# Reading a minibinder's interface with a Vibrio c-di-GMP-binding protein

The binder covers a surface where a helix, strands and loops meet, mixing hydrophobic side chains with charged ones. This surface belongs to the target, a cyclic diguanosine monophosphate-binding protein from Vibrio. All structures and outcomes here are computed, and no affinity has been measured.

Target sequence: MMERRRFLRVIYQAPVTLKQGDLTFPAMVRDISLHGMLVHCEAPQSLSTDTVIEVSLQLPDSDVEINLIANIVDLKANILRLKVDHIDLESLAHLKRLVELNMGNDDMLHRDLDHLMDQDS

Starting binder: GMTFDEAKRIARDFMENGDPSVDEFSEVIQFALRETGDDDDDDEDEEEREEAEELFFALLDLLEKWRRKNQ

A model of the two together, with the target as the first chain:
């Protein structure tokens, strides 16, 4: 049985730390999936969109940390769209659980996501 | 380089042997994930993107089954 799966995006709002070389700066996740995320941040002017970025997400109320390396797909205004380039198996398992736990908000998710994309930075 | 058939074989060895290299399986997952492409690149290779997505989710299912067997 062939079943097509998609990278479901769920609304998840949490702080993350972004690192690129010597740059370290905070951002706020707005949505997340198994292969990417949308984050709101004031990107430093020295940030290179041609170089990978390290993402560190500390799960609340947990010792669990999700670490991954991403490519910058797009940077417009204060919105950074990231696609996962590399993620170890522990972080991937935690990311999968994070997405699954947030799927219960999908009714609000669809409306709020469209609204958020219309916002100015 | 790695093919989809090679990736599936490595995944099966991971599940059947119970002690294959986690690094090797991780490389297969990274291969599949990179082959999925971007969400906003929707113009020409949808079939290839769909194949990569199917591979990635199959590998993810195998990883989850392996973790459950080893708990």

The 71-residue binder faces the target with helices 2 and 3 and the loop between them. Each trial makes a swap in the incumbent, the best design so far, and is compared with it.

## Trial 1: D40E

What does lengthening an acidic loop residue do?

Prediction: Affinity is expected to stay about the same. Aspartate only grazes target V73 and R81, and glutamate grazes just R81, so this position seems to contribute little.

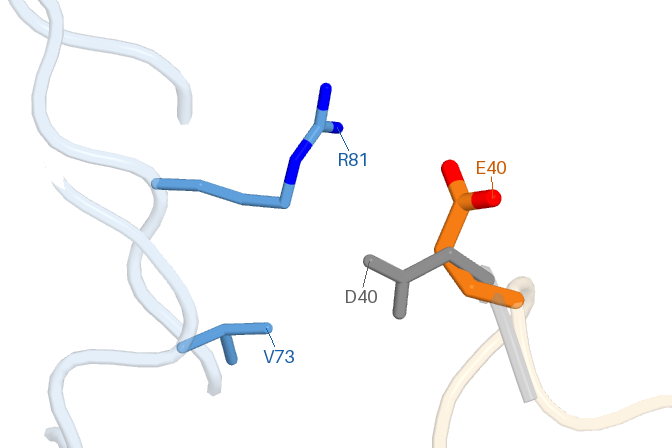
D40E near target V73 and R81, with the old side chain gray, the new one orange and target residues blue. Each close-up shows one of several predicted models, with close polar atoms joined by dashes; the text goes by what most predictions agree on, which may be fewer bonds.

## Trial 2: Q30V

How does valine fare in place of glutamine on helix 2?

Prediction: The swap is expected to reduce affinity sharply. Glutamine rests against target H86 and hydrogen-bonds to the backbone of target I87. Valine's side chain cannot make that bond, which may explain why no reliable pose emerges.

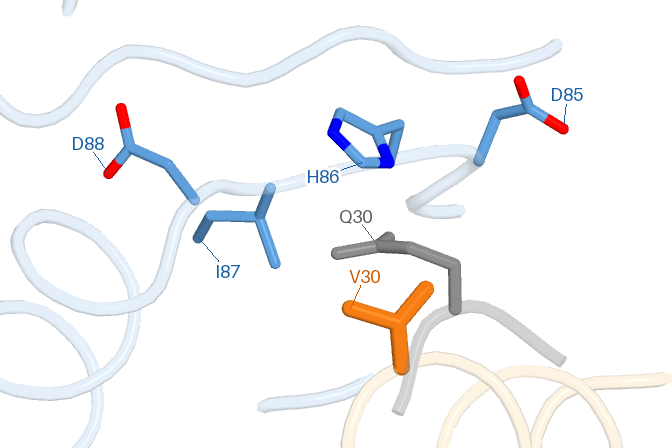
Q30V with target D85, H86, I87 and D88.

## Trial 3: L33F

What follows when a helix 2 leucine becomes aromatic?

Prediction: A large reduction in affinity is expected. Leucine nestles against target H35 and V84 while its backbone hydrogen-bonds to target K83. The variant cannot be placed confidently, suggesting that a rigid ring fits this space poorly.

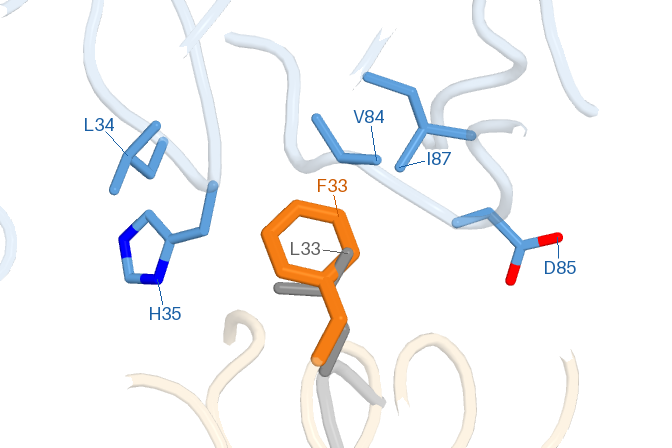
L33F laid onto the earlier design's pose, with target L34, H35, V84 and I87.

## Trial 4: F57W

What about a larger ring on helix 3?

Prediction: Tryptophan is expected to reduce affinity. Phenylalanine lies against target F7 and L34, a natural hydrophobic match. The bulkier indole may crowd them, though the pose is too uncertain to tell.

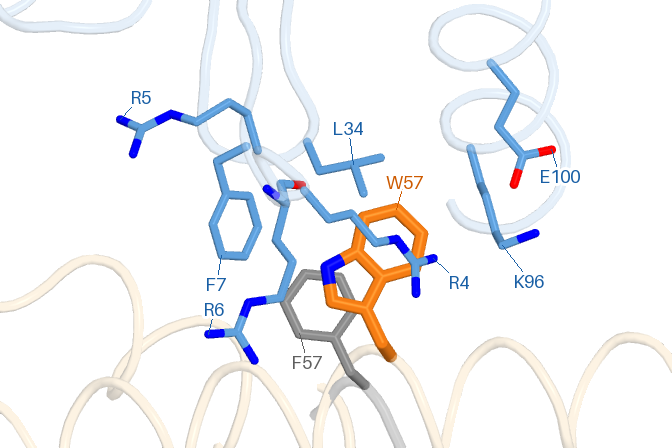
F57W with target R6, F7, L34 and their neighbours.

## Trial 5: E50D

What happens when an acid on helix 3 is shortened?

Prediction: Little change in affinity is expected. Glutamate leans on target R4, whereas aspartate forms a salt bridge with target R6. Binder E46 loses its bridge to target R4, so the changes may offset each other.

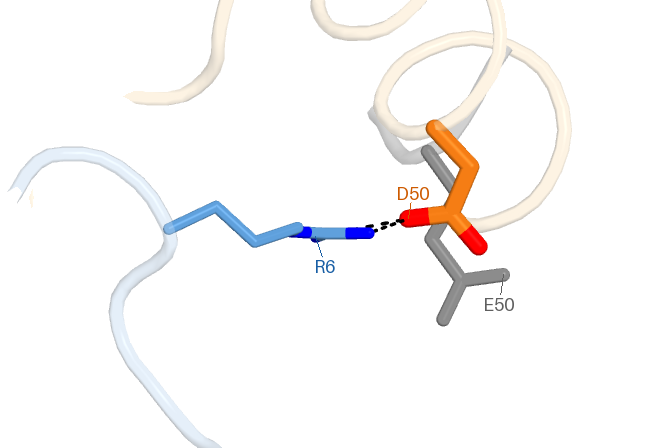
E50D with target R6, the old binder laid onto the new pose.

## Trial 6: R67K

How does lysine compare with arginine late in helix 3?

Prediction: The swap is expected to leave affinity much as it is. Arginine rests on target A93, while lysine keeps the charge but hardly reaches it. That contact appears dispensable.

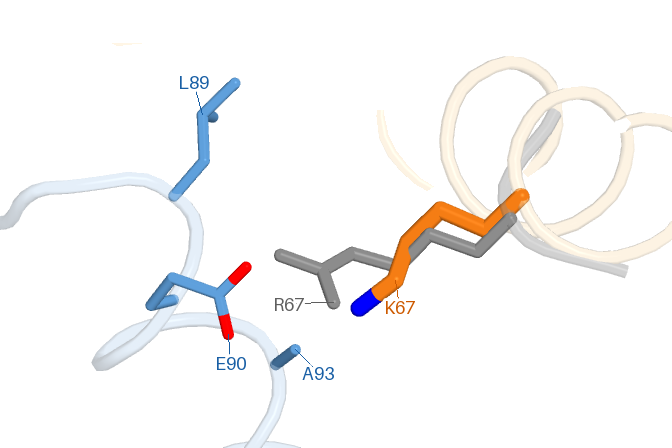
R67K with target L89, E90 and A93.

## Trial 7: E50F

What if a ring replaces the acid at position 50?

Prediction: Expected affinity holds roughly steady. Phenylalanine lies against target R4, as glutamate does. With both aspartate and phenylalanine tolerated, the position seems to demand neither a charge nor a particular shape.

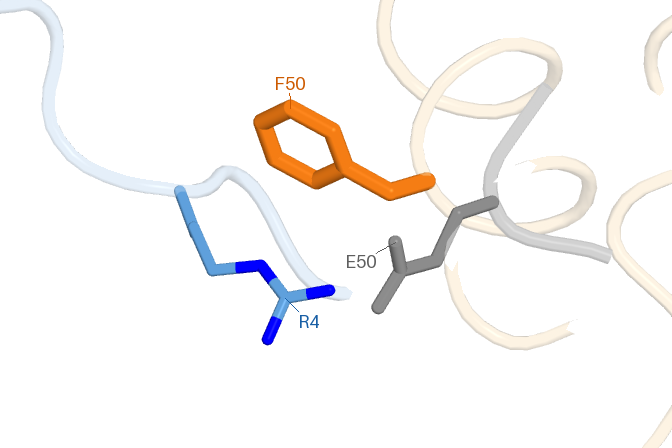
E50F with target R4.

## Trial 8: G37Y

What comes of giving a loop glycine a large side chain?

Prediction: Affinity is expected to be essentially unchanged. Glycine skims target H35 and K83, whereas tyrosine presses against both and hydrogen-bonds to the backbone of target V84. However, the pose shifts, and binder L33 and R34 lose hydrogen bonds to target K83 and D85, respectively. New contacts apparently just replace old ones.

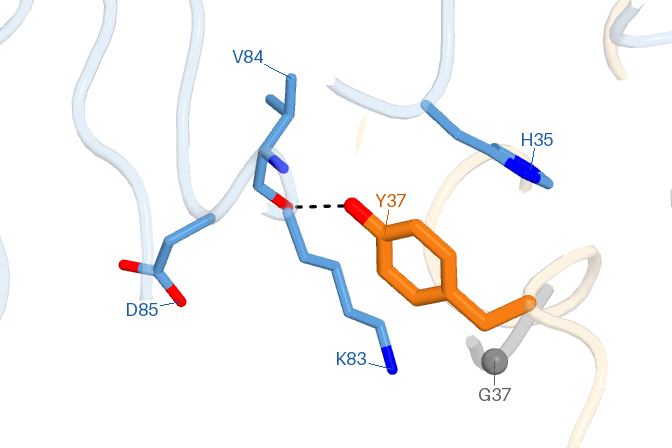
G37Y with target H35, K83, V84 and D85.

## Trial 9: F25Q

How does a polar amide fare in place of a helix 2 ring?

Prediction: Glutamine is expected to reduce affinity greatly. Phenylalanine covers L89 on the target's helix, and the variant has no dependable pose. An amide is probably a poor partner for that greasy side chain.

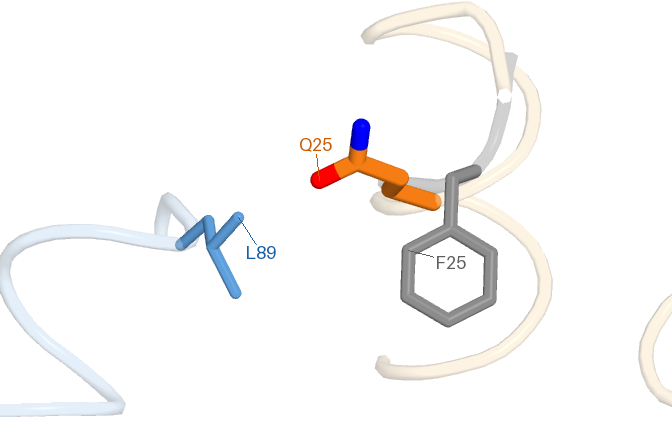
F25Q with target L89.

## Trial 10: P20F

What does replacing a loop proline with phenylalanine do?

Prediction: This swap is expected to enhance affinity. Neither residue touches the target consistently. Binder D39 even stops resting against target R9, and binder E46 loses its salt bridge to target R4, so the contacts do not explain the gain. The P20F design becomes the incumbent.

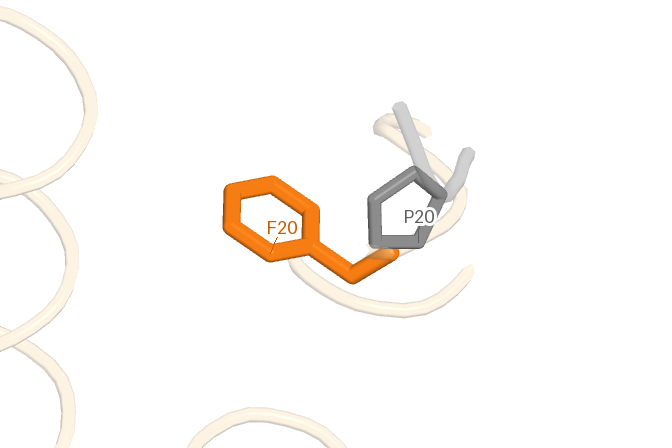
P20F, with no target residue close enough to be drawn.

## Trial 11: D40S

What if loop position 40 loses its charge?

Prediction: No appreciable change in affinity is expected. In the new incumbent, aspartate has no lasting target contact, and serine only brushes target V73. Like D40E, this suggests a permissive position.

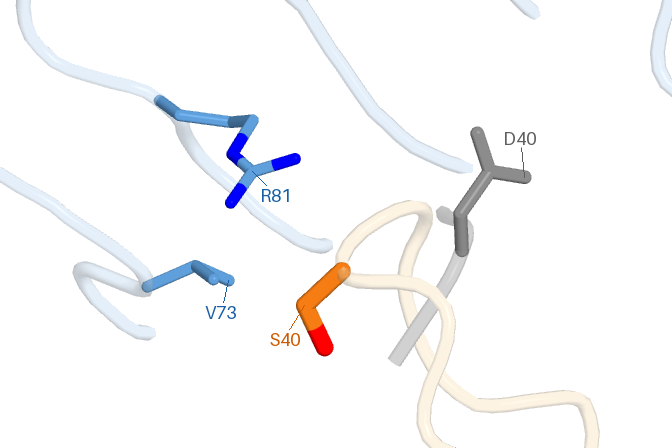
D40S with target V73 and R81, the old binder laid onto the new pose.

## Trial 12: L63E

How does an acid fare in place of a helix 3 leucine?

Prediction: The acid is expected to reduce affinity. Leucine sits against target L89, which glutamate scarcely touches. The pose shifts, and binder R34 gains a salt bridge with target D85, but this apparently cannot repay the lost hydrophobic packing.

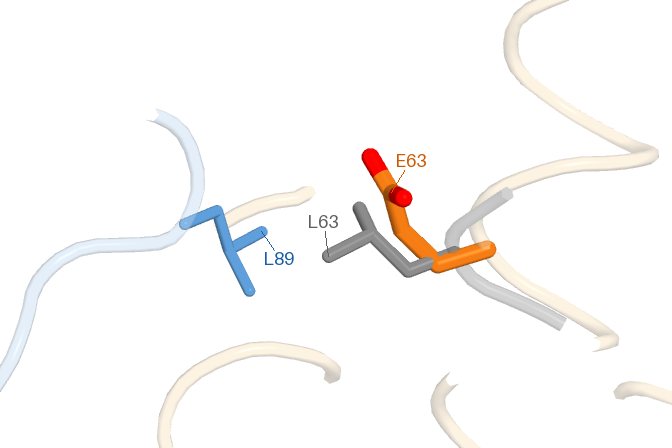
L63E with target L89.

## Trial 13: L33F

What does phenylalanine at position 33 do with P20F present?

Prediction: It is expected to reduce affinity severely. Leucine's fit against target H35 and V84 again gives way to an unreliable pose. The repeat strengthens the inference that this site needs leucine's size or shape.

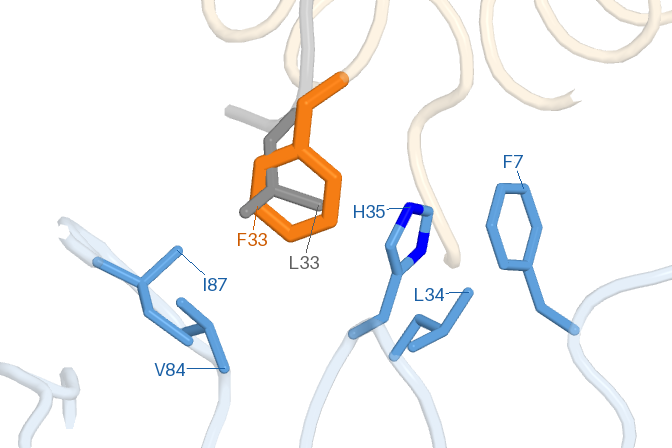
L33F with target F7, L34, H35, V84 and I87.

## Trial 14: F56M

What happens when a flexible chain replaces a helix 3 ring?

Prediction: Similar affinity is expected. Phenylalanine spans target F7, L34 and L92, while methionine keeps only F7. As the pose shifts, binder L33 reaches target L34 and binder L63 reaches target L92, so neighbours may be compensating.

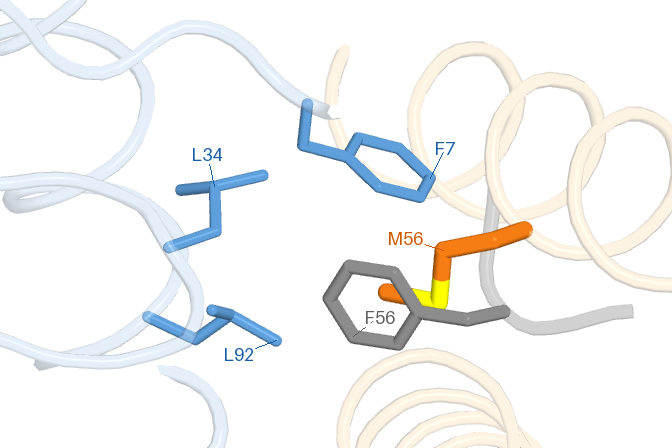
F56M with target F7, L34 and L92.

## Trial 15: F25W

What about tryptophan at position 25?

Prediction: A steep reduction in affinity is expected. Phenylalanine's contact with target L89 gives way to an uncertain pose. Taken with F25Q, this suggests that the site needs the right size as well as hydrophobic character.

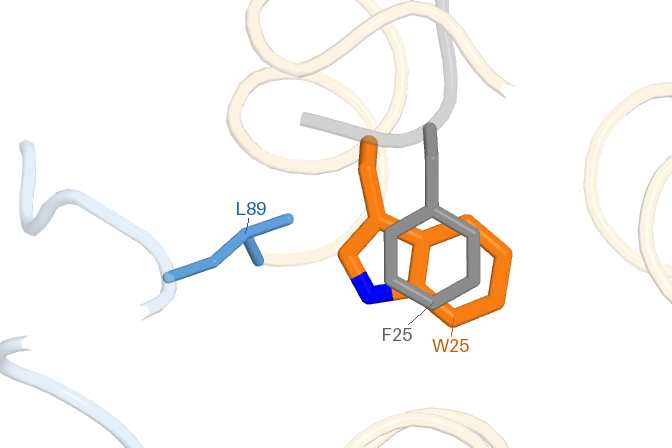
F25W with target L89.

## Trial 16: E54Q

What does neutralizing a helix 3 glutamate do?

Prediction: Affinity is expected to remain about level. Glutamate only just reaches target R6, and glutamine has no persistent contact. Binder E50 gains a salt bridge with target R4, without evident net benefit.

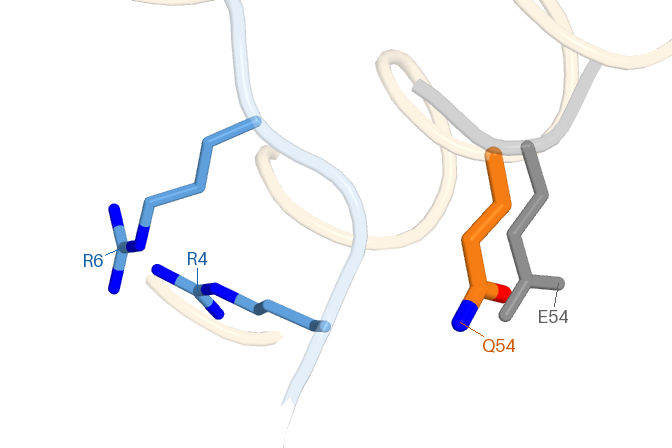
E54Q with target R4 and R6.

## Trial 17: Q30N

What follows when the amide at position 30 is shortened?

Prediction: Asparagine is expected to enhance affinity greatly. It keeps the contact with target H86 and the hydrogen bond to the backbone of target I87, while giving up glutamine's packing against I87. No contact is added, but a shorter, less flexible amide may hold the bond more easily, whereas valine cannot form it at all. P20F+Q30N becomes the incumbent.

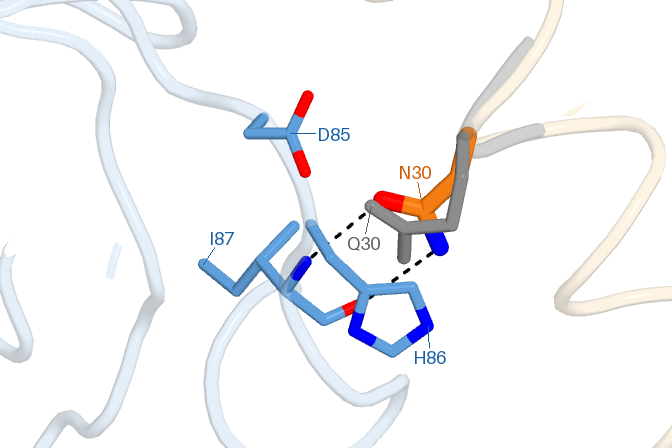
Q30N with target D85, H86 and I87, the old binder laid onto the new pose.

## Trial 18: L63Y

How does tyrosine fare at position 63?

Prediction: The swap is expected to make little difference to affinity. Tyrosine lies against target L89, as leucine does. Set beside L63E, this suggests that nonpolar surface matters here more than exact shape.

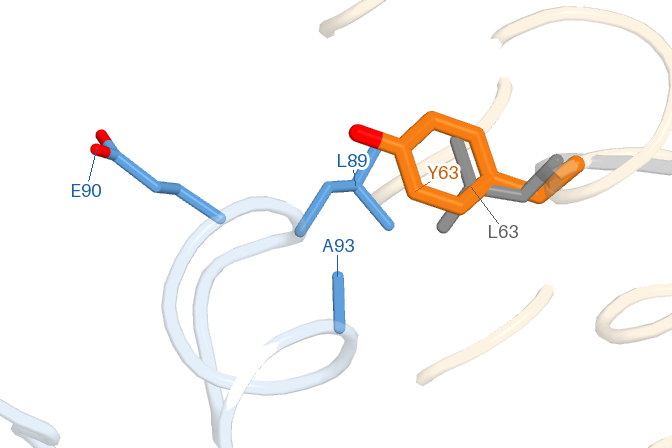
L63Y with target L89, E90 and A93.

## What this target wants from a binder

The best design is P20F+Q30N, with a confidently modelled interface and far higher predicted affinity than the starting binder.

Final binder: GMTFDEAKRIARDFMENGDFSVDEFSEVINFALRETGDDDDDDEDEEEREEAEELFFALLDLLEKWRRKNQ

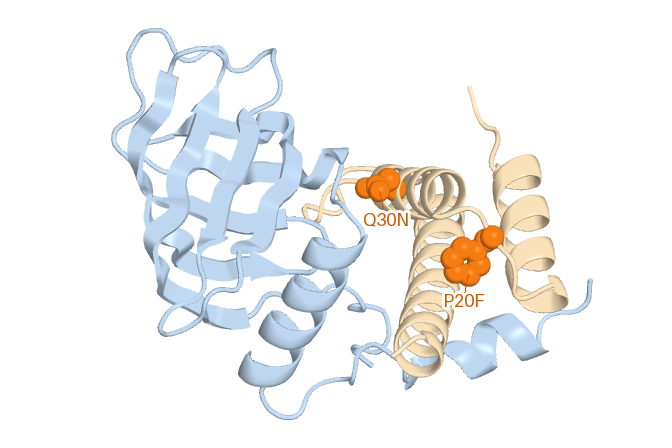
The final complex, with the target pale blue, the binder pale orange and side chains that differ from the start as orange spheres.

The predictions favor closely fitted hydrophobic packing: binder F25 on target L89, binder L33 against target F7, H35 and V84, and binder F57 on target F7 and L34. Larger rings fare poorly at all three positions, as does glutamine at 25. Binder positions 56 and 63 allow more freedom while nonpolar contact remains, accepting methionine and tyrosine, respectively, but glutamate at 63 is disfavored.

At binder position 30, the predictions favor a short amide bonded to the backbone of target I87, and argue against valine. They also favor phenylalanine at binder position 20, for reasons the contacts leave open.

The swaps tried at binder positions 37, 40, 50, 54 and 67 barely move predicted affinity. On this surface, the predictions favor preserving the hydrophobic fit and the backbone hydrogen bond over adding peripheral contacts or salt bridges.